Client: The target is a pyridoxamine 5'-phosphate oxidase family protein from Bacillota.

Target sequence: MSVLKEAEAYIAETKRVILATVTPEGGPALRTLGGFASDGLTVYLSTSKISGKVEQLEHNPQATLLFQHEGQELPRFRNVTLTGTVSKVCSKCGAEYEKAVALLSAKSPRFKERAEKGELEGNVILKLEPRKVKLLDLSKGLTGEEVVLRPAETFK

Starting minibinder: MVRELLRQVLLDNGYENSKVGQDLIQEAVDYVDAKGANSDEAKLDALMDFFYEEAKRIENSGSDDDKKKRKIIRILMDEVEDVIDQFFP

Backbone model:
């Protein structure tokens, strides 16, 4: 199985993710999120429109997601890191928004109930598209495998 | 649970002596109590609803108090949402 397919499967089984963002002051900010769902390596997140994390991402859309399962034994420990750019999923575009709602609803009974009751007005759906994927799998060695999906933007 | 959570967030962020922050916490507690929420999840949901509506009400205000209130609301919503996501995903 390729690194990317392994990462996709790992992400799909992850319950909580750590989202790293950049503050307006240029410092790091972290939090744990359960309100996400994946389609391949694309990750959809649901959060309040006016939360601090949304403000940070509007200022700087670069982000990292860390996926790490609970209770792993050391010889078979794995995690996945996705680094890329976050954008808002347009609620008036139809198809992608509906897909994201369906994916989030399938994973979260809480989200499903709120969606069915029409209670999503205060939320935004975000999309992370990765430029870089790192899979650490200690059963395969002590260092992770890293795949760059798009060229780095260091030449701007 | 609600009051103590919000008070701790203010303390951790240096707003423990802010009248704007203290009044906001009392308003939030009153709102949650008025909703009659019976579970921790329902109380946290009510908090998120209150903070969203309050931020929306003041979103275009230029007053110094409302500018501070918006900043505090963003901090409180982040922390409340983090609790929800950890315990009620």
């Amino acid at each position: 199985m390729s690194v990317l397919k392994e990462a996709e499967a790992y992400i799909a089984e992850t319950k909580r993710v750590i989202l790293a963002t950049v503050t307006p002051e240029g410092g790091p900010a972290l939090r744990t999120l359960g309100g996400f769902a994946s389609d391949g390596l694309t990750v959809y997140l649901s959060t309040s429109k006016i939360s601090g994390k949304v403000e940070q991402l509007e200022h700087n859309p670069q982000a990292t997601l860390l996926f790490q399962h609970e209770g792993q034994e050391l010889p078979r420990f794995r995690n996945v890191t996705l680094t890329g750019t976050v954008s808002k999923v347009c609620s008036k575009c139809g198809a992608e928004y509906e897909k994201a709602v369906a994916l989030l609803s399938a994973k979260s009974p809480r989200f499903k109930e709120r969606a069915e009751k029409g209670e999503l007005e205060g939320n935004v759906i975000l999309k992370l598209e990765p430029r870089k994927v790192k899979l650490l799998d200690l059963s395969k060695g002590l260092t992770g495998e890293e795949v760059v999906l798009r060229p780095a933007e260091t030449f701007k | 649970m609600v009051r103590e959570l919000l008070r701790q967030v203010l303390l951790d962020n240096g707003y423990e002596n802010s009248k704007v922050g203290q009044d906001l916490i009392q308003e939030a507690v009153d709102y949650v109590d008025a909703k009659g929420a019976n579970s921790d999840e329902a109380k946290l949901d009510a908090l998120m609803d209150f903070f969203y509506e309050e931020a929306k009400r003041i979103e275009n205000s230029g007053s110094d108090d409302d500018k501070k209130k918006r900043k505090i609301i963003r901090i409180l919503m982040d922390e409340v949402e983090d609790v929800i996501d950890q315990f009620f995903p």

Consultant: All structures and binding changes here are computed predictions, not experimental observations.

Client: What does D78H do in the binder's fourth helix?

Consultant: The modelled interface deteriorates. Asp78 forms a salt bridge with the target's Lys53 and hydrogen-bonds to its backbone. Histidine loses both, engaging only target Gly52, and binder Glu81 lets go of target Thr47. Losing the negative charge probably matters.

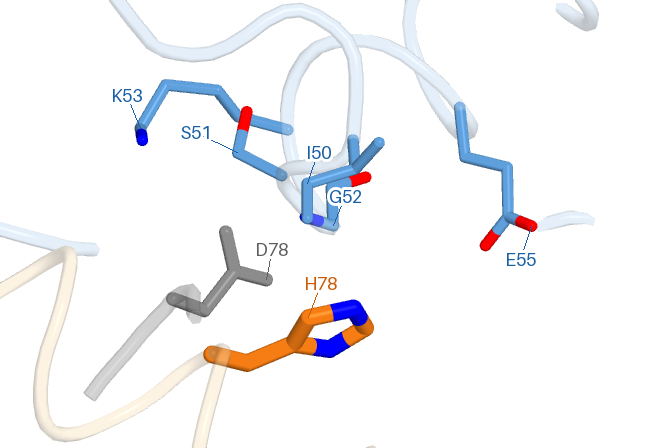
D78H near target Gly52 and Lys53, with the old side chain gray, the new one orange and target residues blue. Each close-up shows one of several predicted models, with close polar atoms joined by dashes; the text counts only contacts that most of the models share.

Client: And R74Y/E81L, in the same helix?

Consultant: This variant is predicted to impair binding. Tyr74 rests against target Ile50, Ser51 and Glu55, which arginine only grazes. Leu81 touches target Ser48 but gives up glutamate's hydrogen bonds to Thr47 and the Ser48 backbone, plus its salt bridge with Lys53. Those losses may dominate, though neither mutation is isolated.

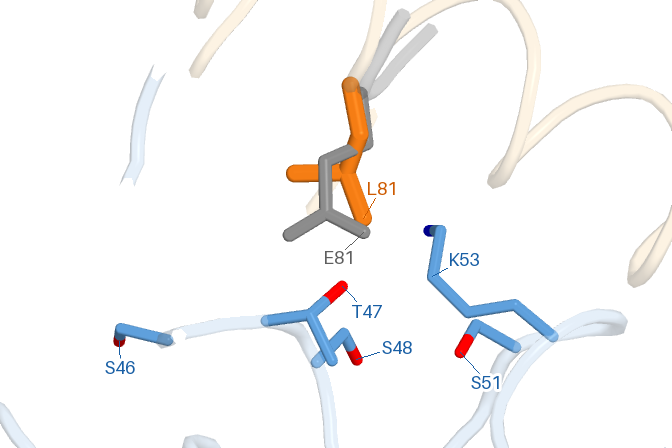
E81L beside target Thr47, Ser48 and Lys53.

Client: What about D82S?

Consultant: It brings a large predicted gain and becomes the current lead. Asp82 merely lies against target Arg31, whereas serine hydrogen-bonds to the target's Thr32 backbone. Binder Asp78 adds a salt bridge with Arg31, and binder Asp85 bonds to the target's Gly34 backbone. The small, neutral side chain may let neighbouring acids settle better.

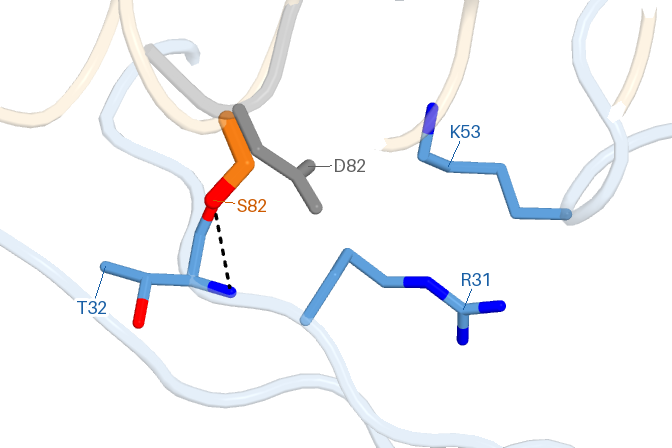
D82S with target Arg31, Thr32 and Lys53.

Client: How does D78G fare on that background?

Consultant: It gives a predicted loss. Asp78 now bridges target Arg31 and Lys53 and bonds to the backbone of Gly52 and Lys53. Glycine, with no side chain, hardly reaches the target and may also loosen the helix.

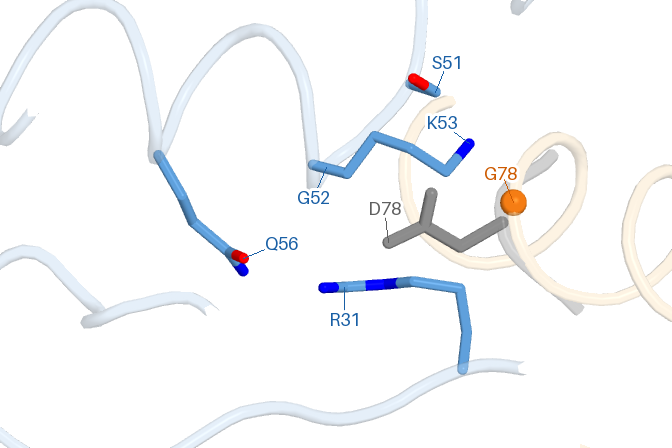
D78G facing target Arg31, Gly52 and Lys53.

Client: What happens with K56R, in the third helix?

Consultant: Predicted binding is essentially unchanged, so the current lead stays. Lysine leans on target Ile50 and arginine only brushes it, suggesting that this contact contributes little.

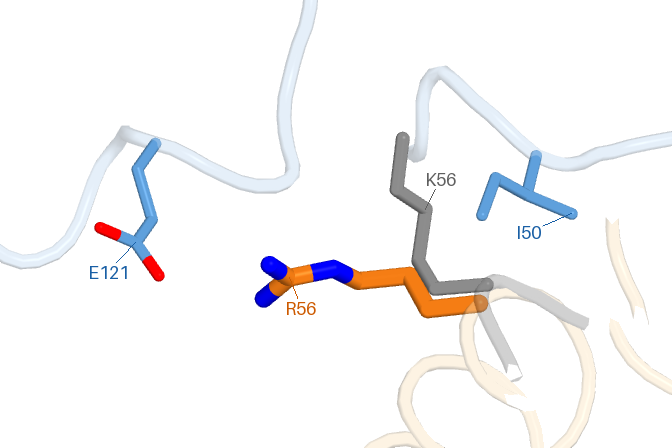
K56R near target Ile50 and Glu121.

Client: And D78H/E81N?

Consultant: The modelled interface deteriorates sharply, and the binder has no reliable placement. Both acids that pair with target Lys53 are gone, which plausibly removes an anchor, but their separate shares are unknown.

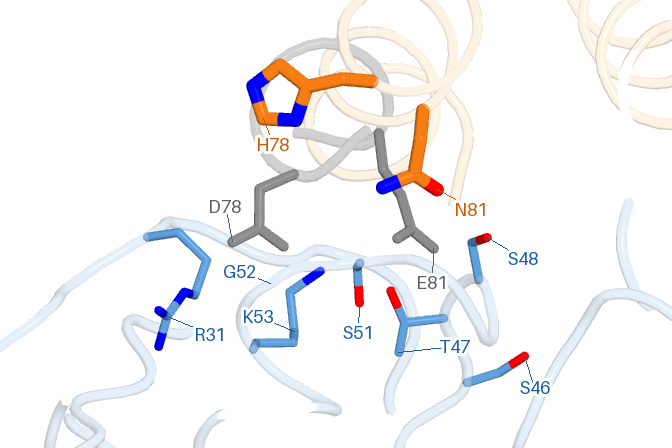
D78H/E81N with target Arg31, Thr47, Ser48 and Lys53.

Client: What does D78L do by itself?

Consultant: It causes a large predicted loss, leaving the binding arrangement uncertain. Leucine is close to aspartate in size, but its hydrocarbon side chain offers neither charge nor hydrogen bonds to target Arg31 and Lys53. Bulk alone seems no substitute.

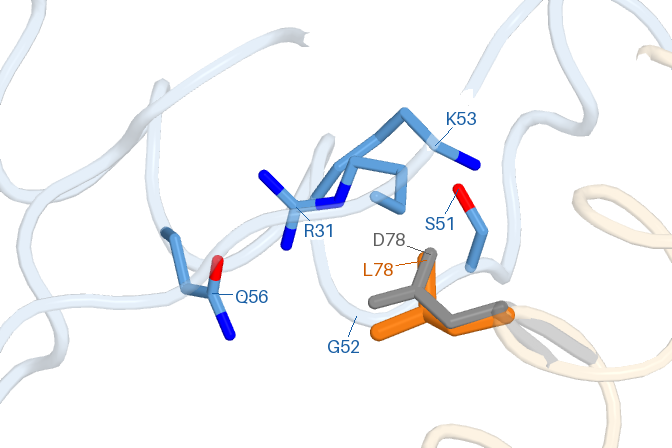
D78L laid onto the current lead's pose, near target Arg31 and Lys53.

Client: How about Q86N/P89A, at the binder's C-terminal end?

Consultant: The modelled interface is about as good as before, and neither mutation is kept. Asn86 still touches target Thr32, but the hydrogen bond from this position's backbone to target Arg16 disappears. Ala89 meets target Gly34, whereas proline makes only glancing contacts. The effects may be minor or may cancel.

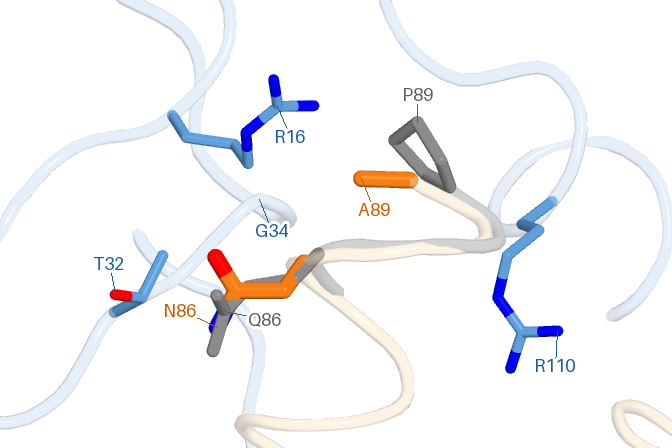
Q86N/P89A among target Arg16, Thr32, Gly34 and Arg110.

Client: And E41D, in the third helix?

Consultant: There is no appreciable predicted change, so Glu41 stays. The shorter aspartate loses the salt bridge with target Arg110 and finds no lasting replacement. That bridge appears dispensable, perhaps because binder Asp45 can also pair with this arginine.

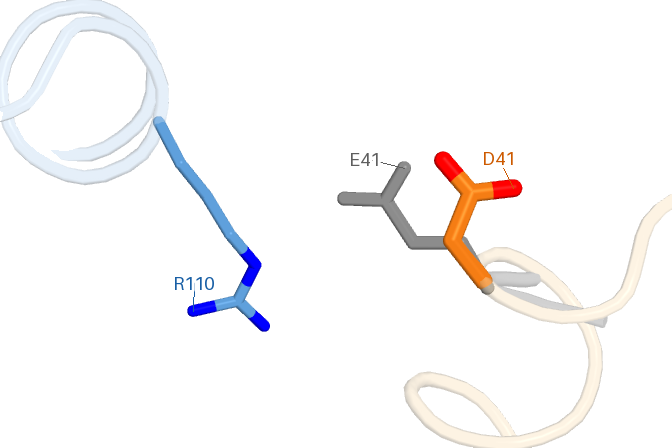
E41D opposite target Arg110.

Client: What comes of D85I, in the fourth helix?

Consultant: It is predicted to impair binding severely. Asp85 lies against target Leu33 and Gly34 and hydrogen-bonds to the Gly34 backbone, while its own backbone bonds to target Arg16. Isoleucine retains only the Leu33 contact. This loop edge apparently needs a polar partner, despite the nearby leucine.

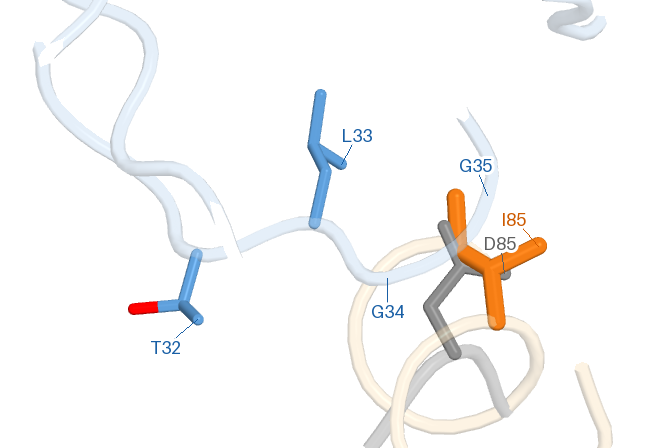
D85I against target Leu33 and Gly34.

Client: What about R74S?

Consultant: Predicted binding holds steady, and the current lead stands. Serine gives up arginine's salt bridge with target Glu55 and its contact with Ser51, but preserves the backbone-to-backbone hydrogen bond with Gly52. The long, charged side chain seems unnecessary.

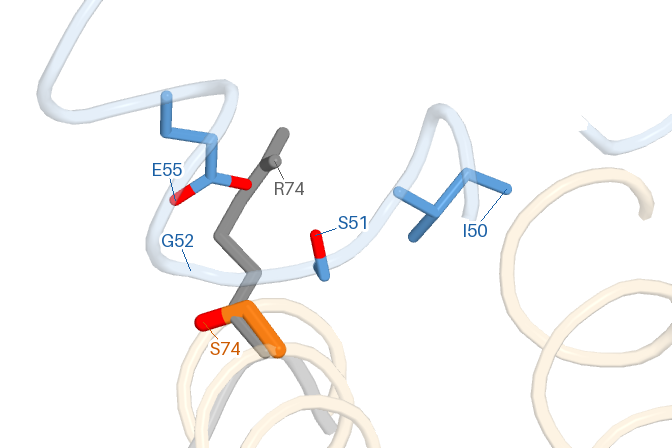
R74S near target Ser51, Gly52 and Glu55.

Client: And E81Y?

Consultant: The result is a predicted loss. Tyrosine hydrogen-bonds to target Asn123 and the Ser46 backbone, but forfeits glutamate's bonds to Thr47 and Ser48 and its salt bridge with Lys53. As with the other replacements here, the charge is gone, and new neutral contacts apparently cannot compensate.

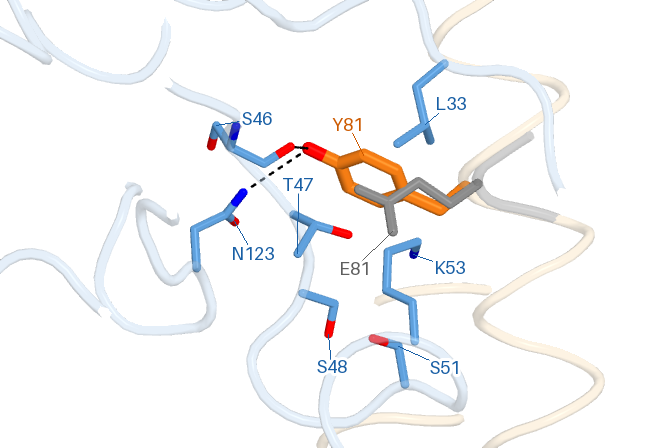
E81Y among target Ser46, Thr47, Lys53 and Asn123.

Client: How does D78Y/F88W fare?

Consultant: The modelled interface deteriorates greatly, with no dependable pose from which to read contacts. Tyrosine removes the acid between target Arg31 and Lys53, while tryptophan enlarges a residue that only skims target Arg110. Earlier variants make position 78 the likely cause, but Trp88 could contribute.

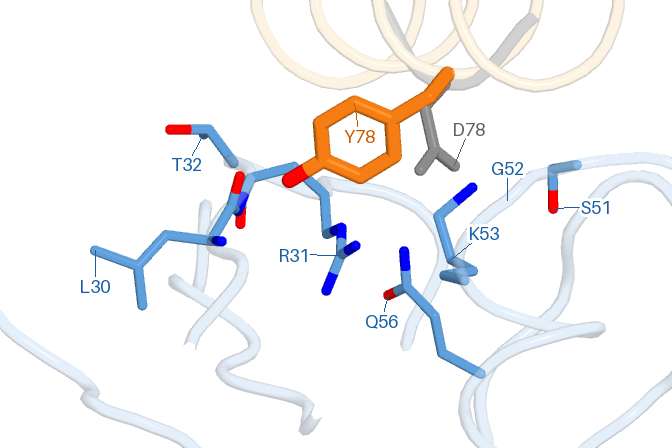
D78Y laid onto the current lead's pose, beside target Arg31 and Lys53.

Client: What does R74N/M77N do?

Consultant: The modelled interface improves, making this variant the current lead. Asn77 keeps methionine's contacts with target Ile50 and Ser51 and adds a hydrogen bond to Ser48. Asn74 drops the salt bridge with target Glu55 but keeps the backbone bond to Gly52, although binder Asp78 loses its own bond to Gly52. Short amides may suit this serine-rich loop, but neither mutation can be credited alone.

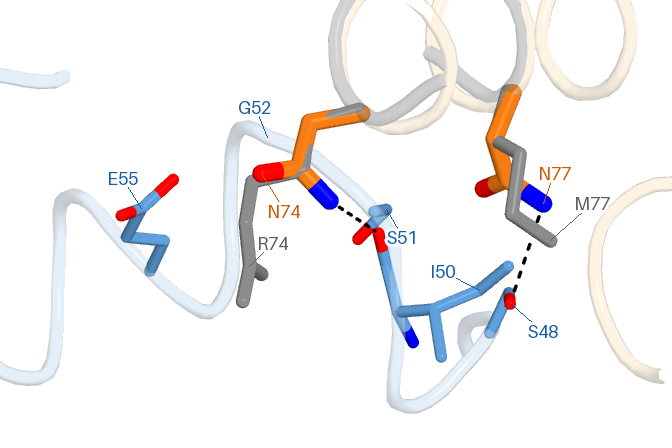
R74N/M77N along target Ser48, Ile50, Ser51 and Gly52.

Client: And P89N, at the binder's tip?

Consultant: This mutation is predicted to improve binding and joins the current lead. Proline scarcely meets the target, whereas asparagine hydrogen-bonds to target Ser108, rests on Arg110 and bonds through its backbone to Arg16. The backbone of binder Asp85 also engages Arg16. A more flexible, polar terminus probably fits these partners better.

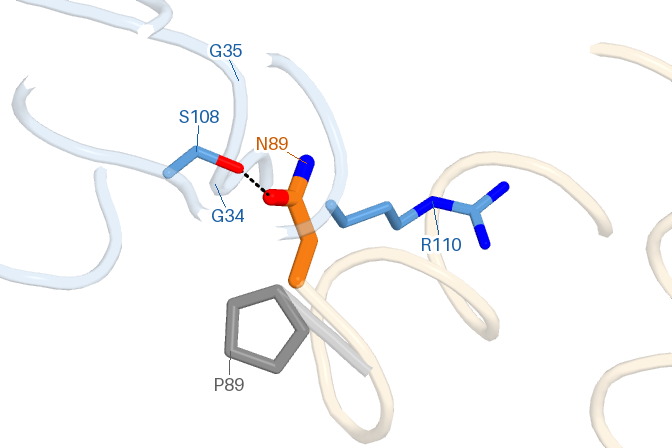
P89N near target Ser108 and Arg110.

Client: What about F88D, next door?

Consultant: A large predicted loss follows, so Phe88 stays. Aspartate hydrogen-bonds to target Ser108 and sits closer against Arg110 than phenylalanine does. However, binder Glu41 loses its bridge to Arg110, binder Gln86 leaves target Thr32, and binder Asn89 loses its bond to target Arg16. These changes may not explain the size of the loss; the ring might support the binder's own fold.

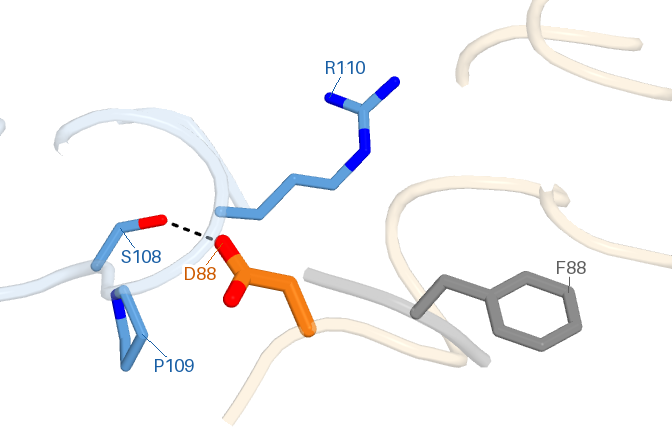
F88D beside target Ser108 and Arg110.

Client: Which design comes out best overall?

Consultant: The one carrying R74N/M77N/D82S/P89N, with a confidently modelled interface and a large predicted gain over the start.

Final sequence: MVRELLRQVLLDNGYENSKVGQDLIQEAVDYVDAKGANSDEAKLDALMDFFYEEAKRIENSGSDDDKKKRKIINILNDEVESVIDQFFN

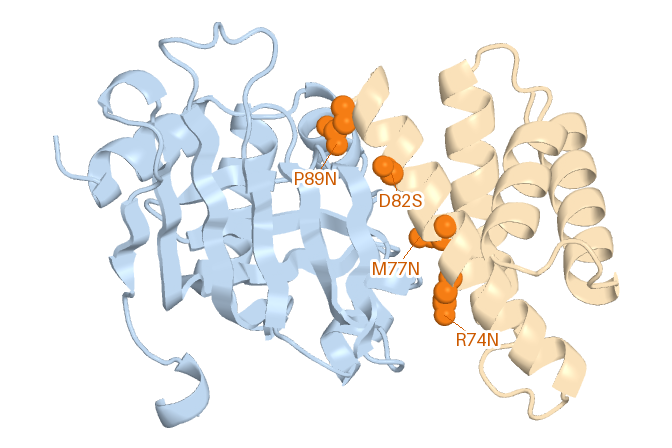
The final complex, with the target pale blue, the binder pale orange and side chains that differ from the start as orange spheres.

Client: So what does this target want from a binder?

Consultant: The predictions favor three acids along the binder's fourth helix: Asp78 between target Arg31 and Lys53, Glu81 against Thr47, Ser48 and Lys53, and Asp85 at the Gly34 backbone. Around them, they favor small, neutral hydrogen-bonding residues: Ser82 for the target's Thr32 backbone, Asn89 for Ser108 and Arg16, and the Asn74 and Asn77 pair along target residues 48 to 52.

In the third helix, binder Tyr52 and Ala55 cover target Ile50, and Glu41 and Asp45 pair with target Arg110, though of these only Glu41 is varied. Binder positions 41, 56 and 74 tolerate the single changes tried. The predictions argue against trading the three central acids for uncharged side chains, even ones that make new contacts, and against replacing binder Phe88 with an acid.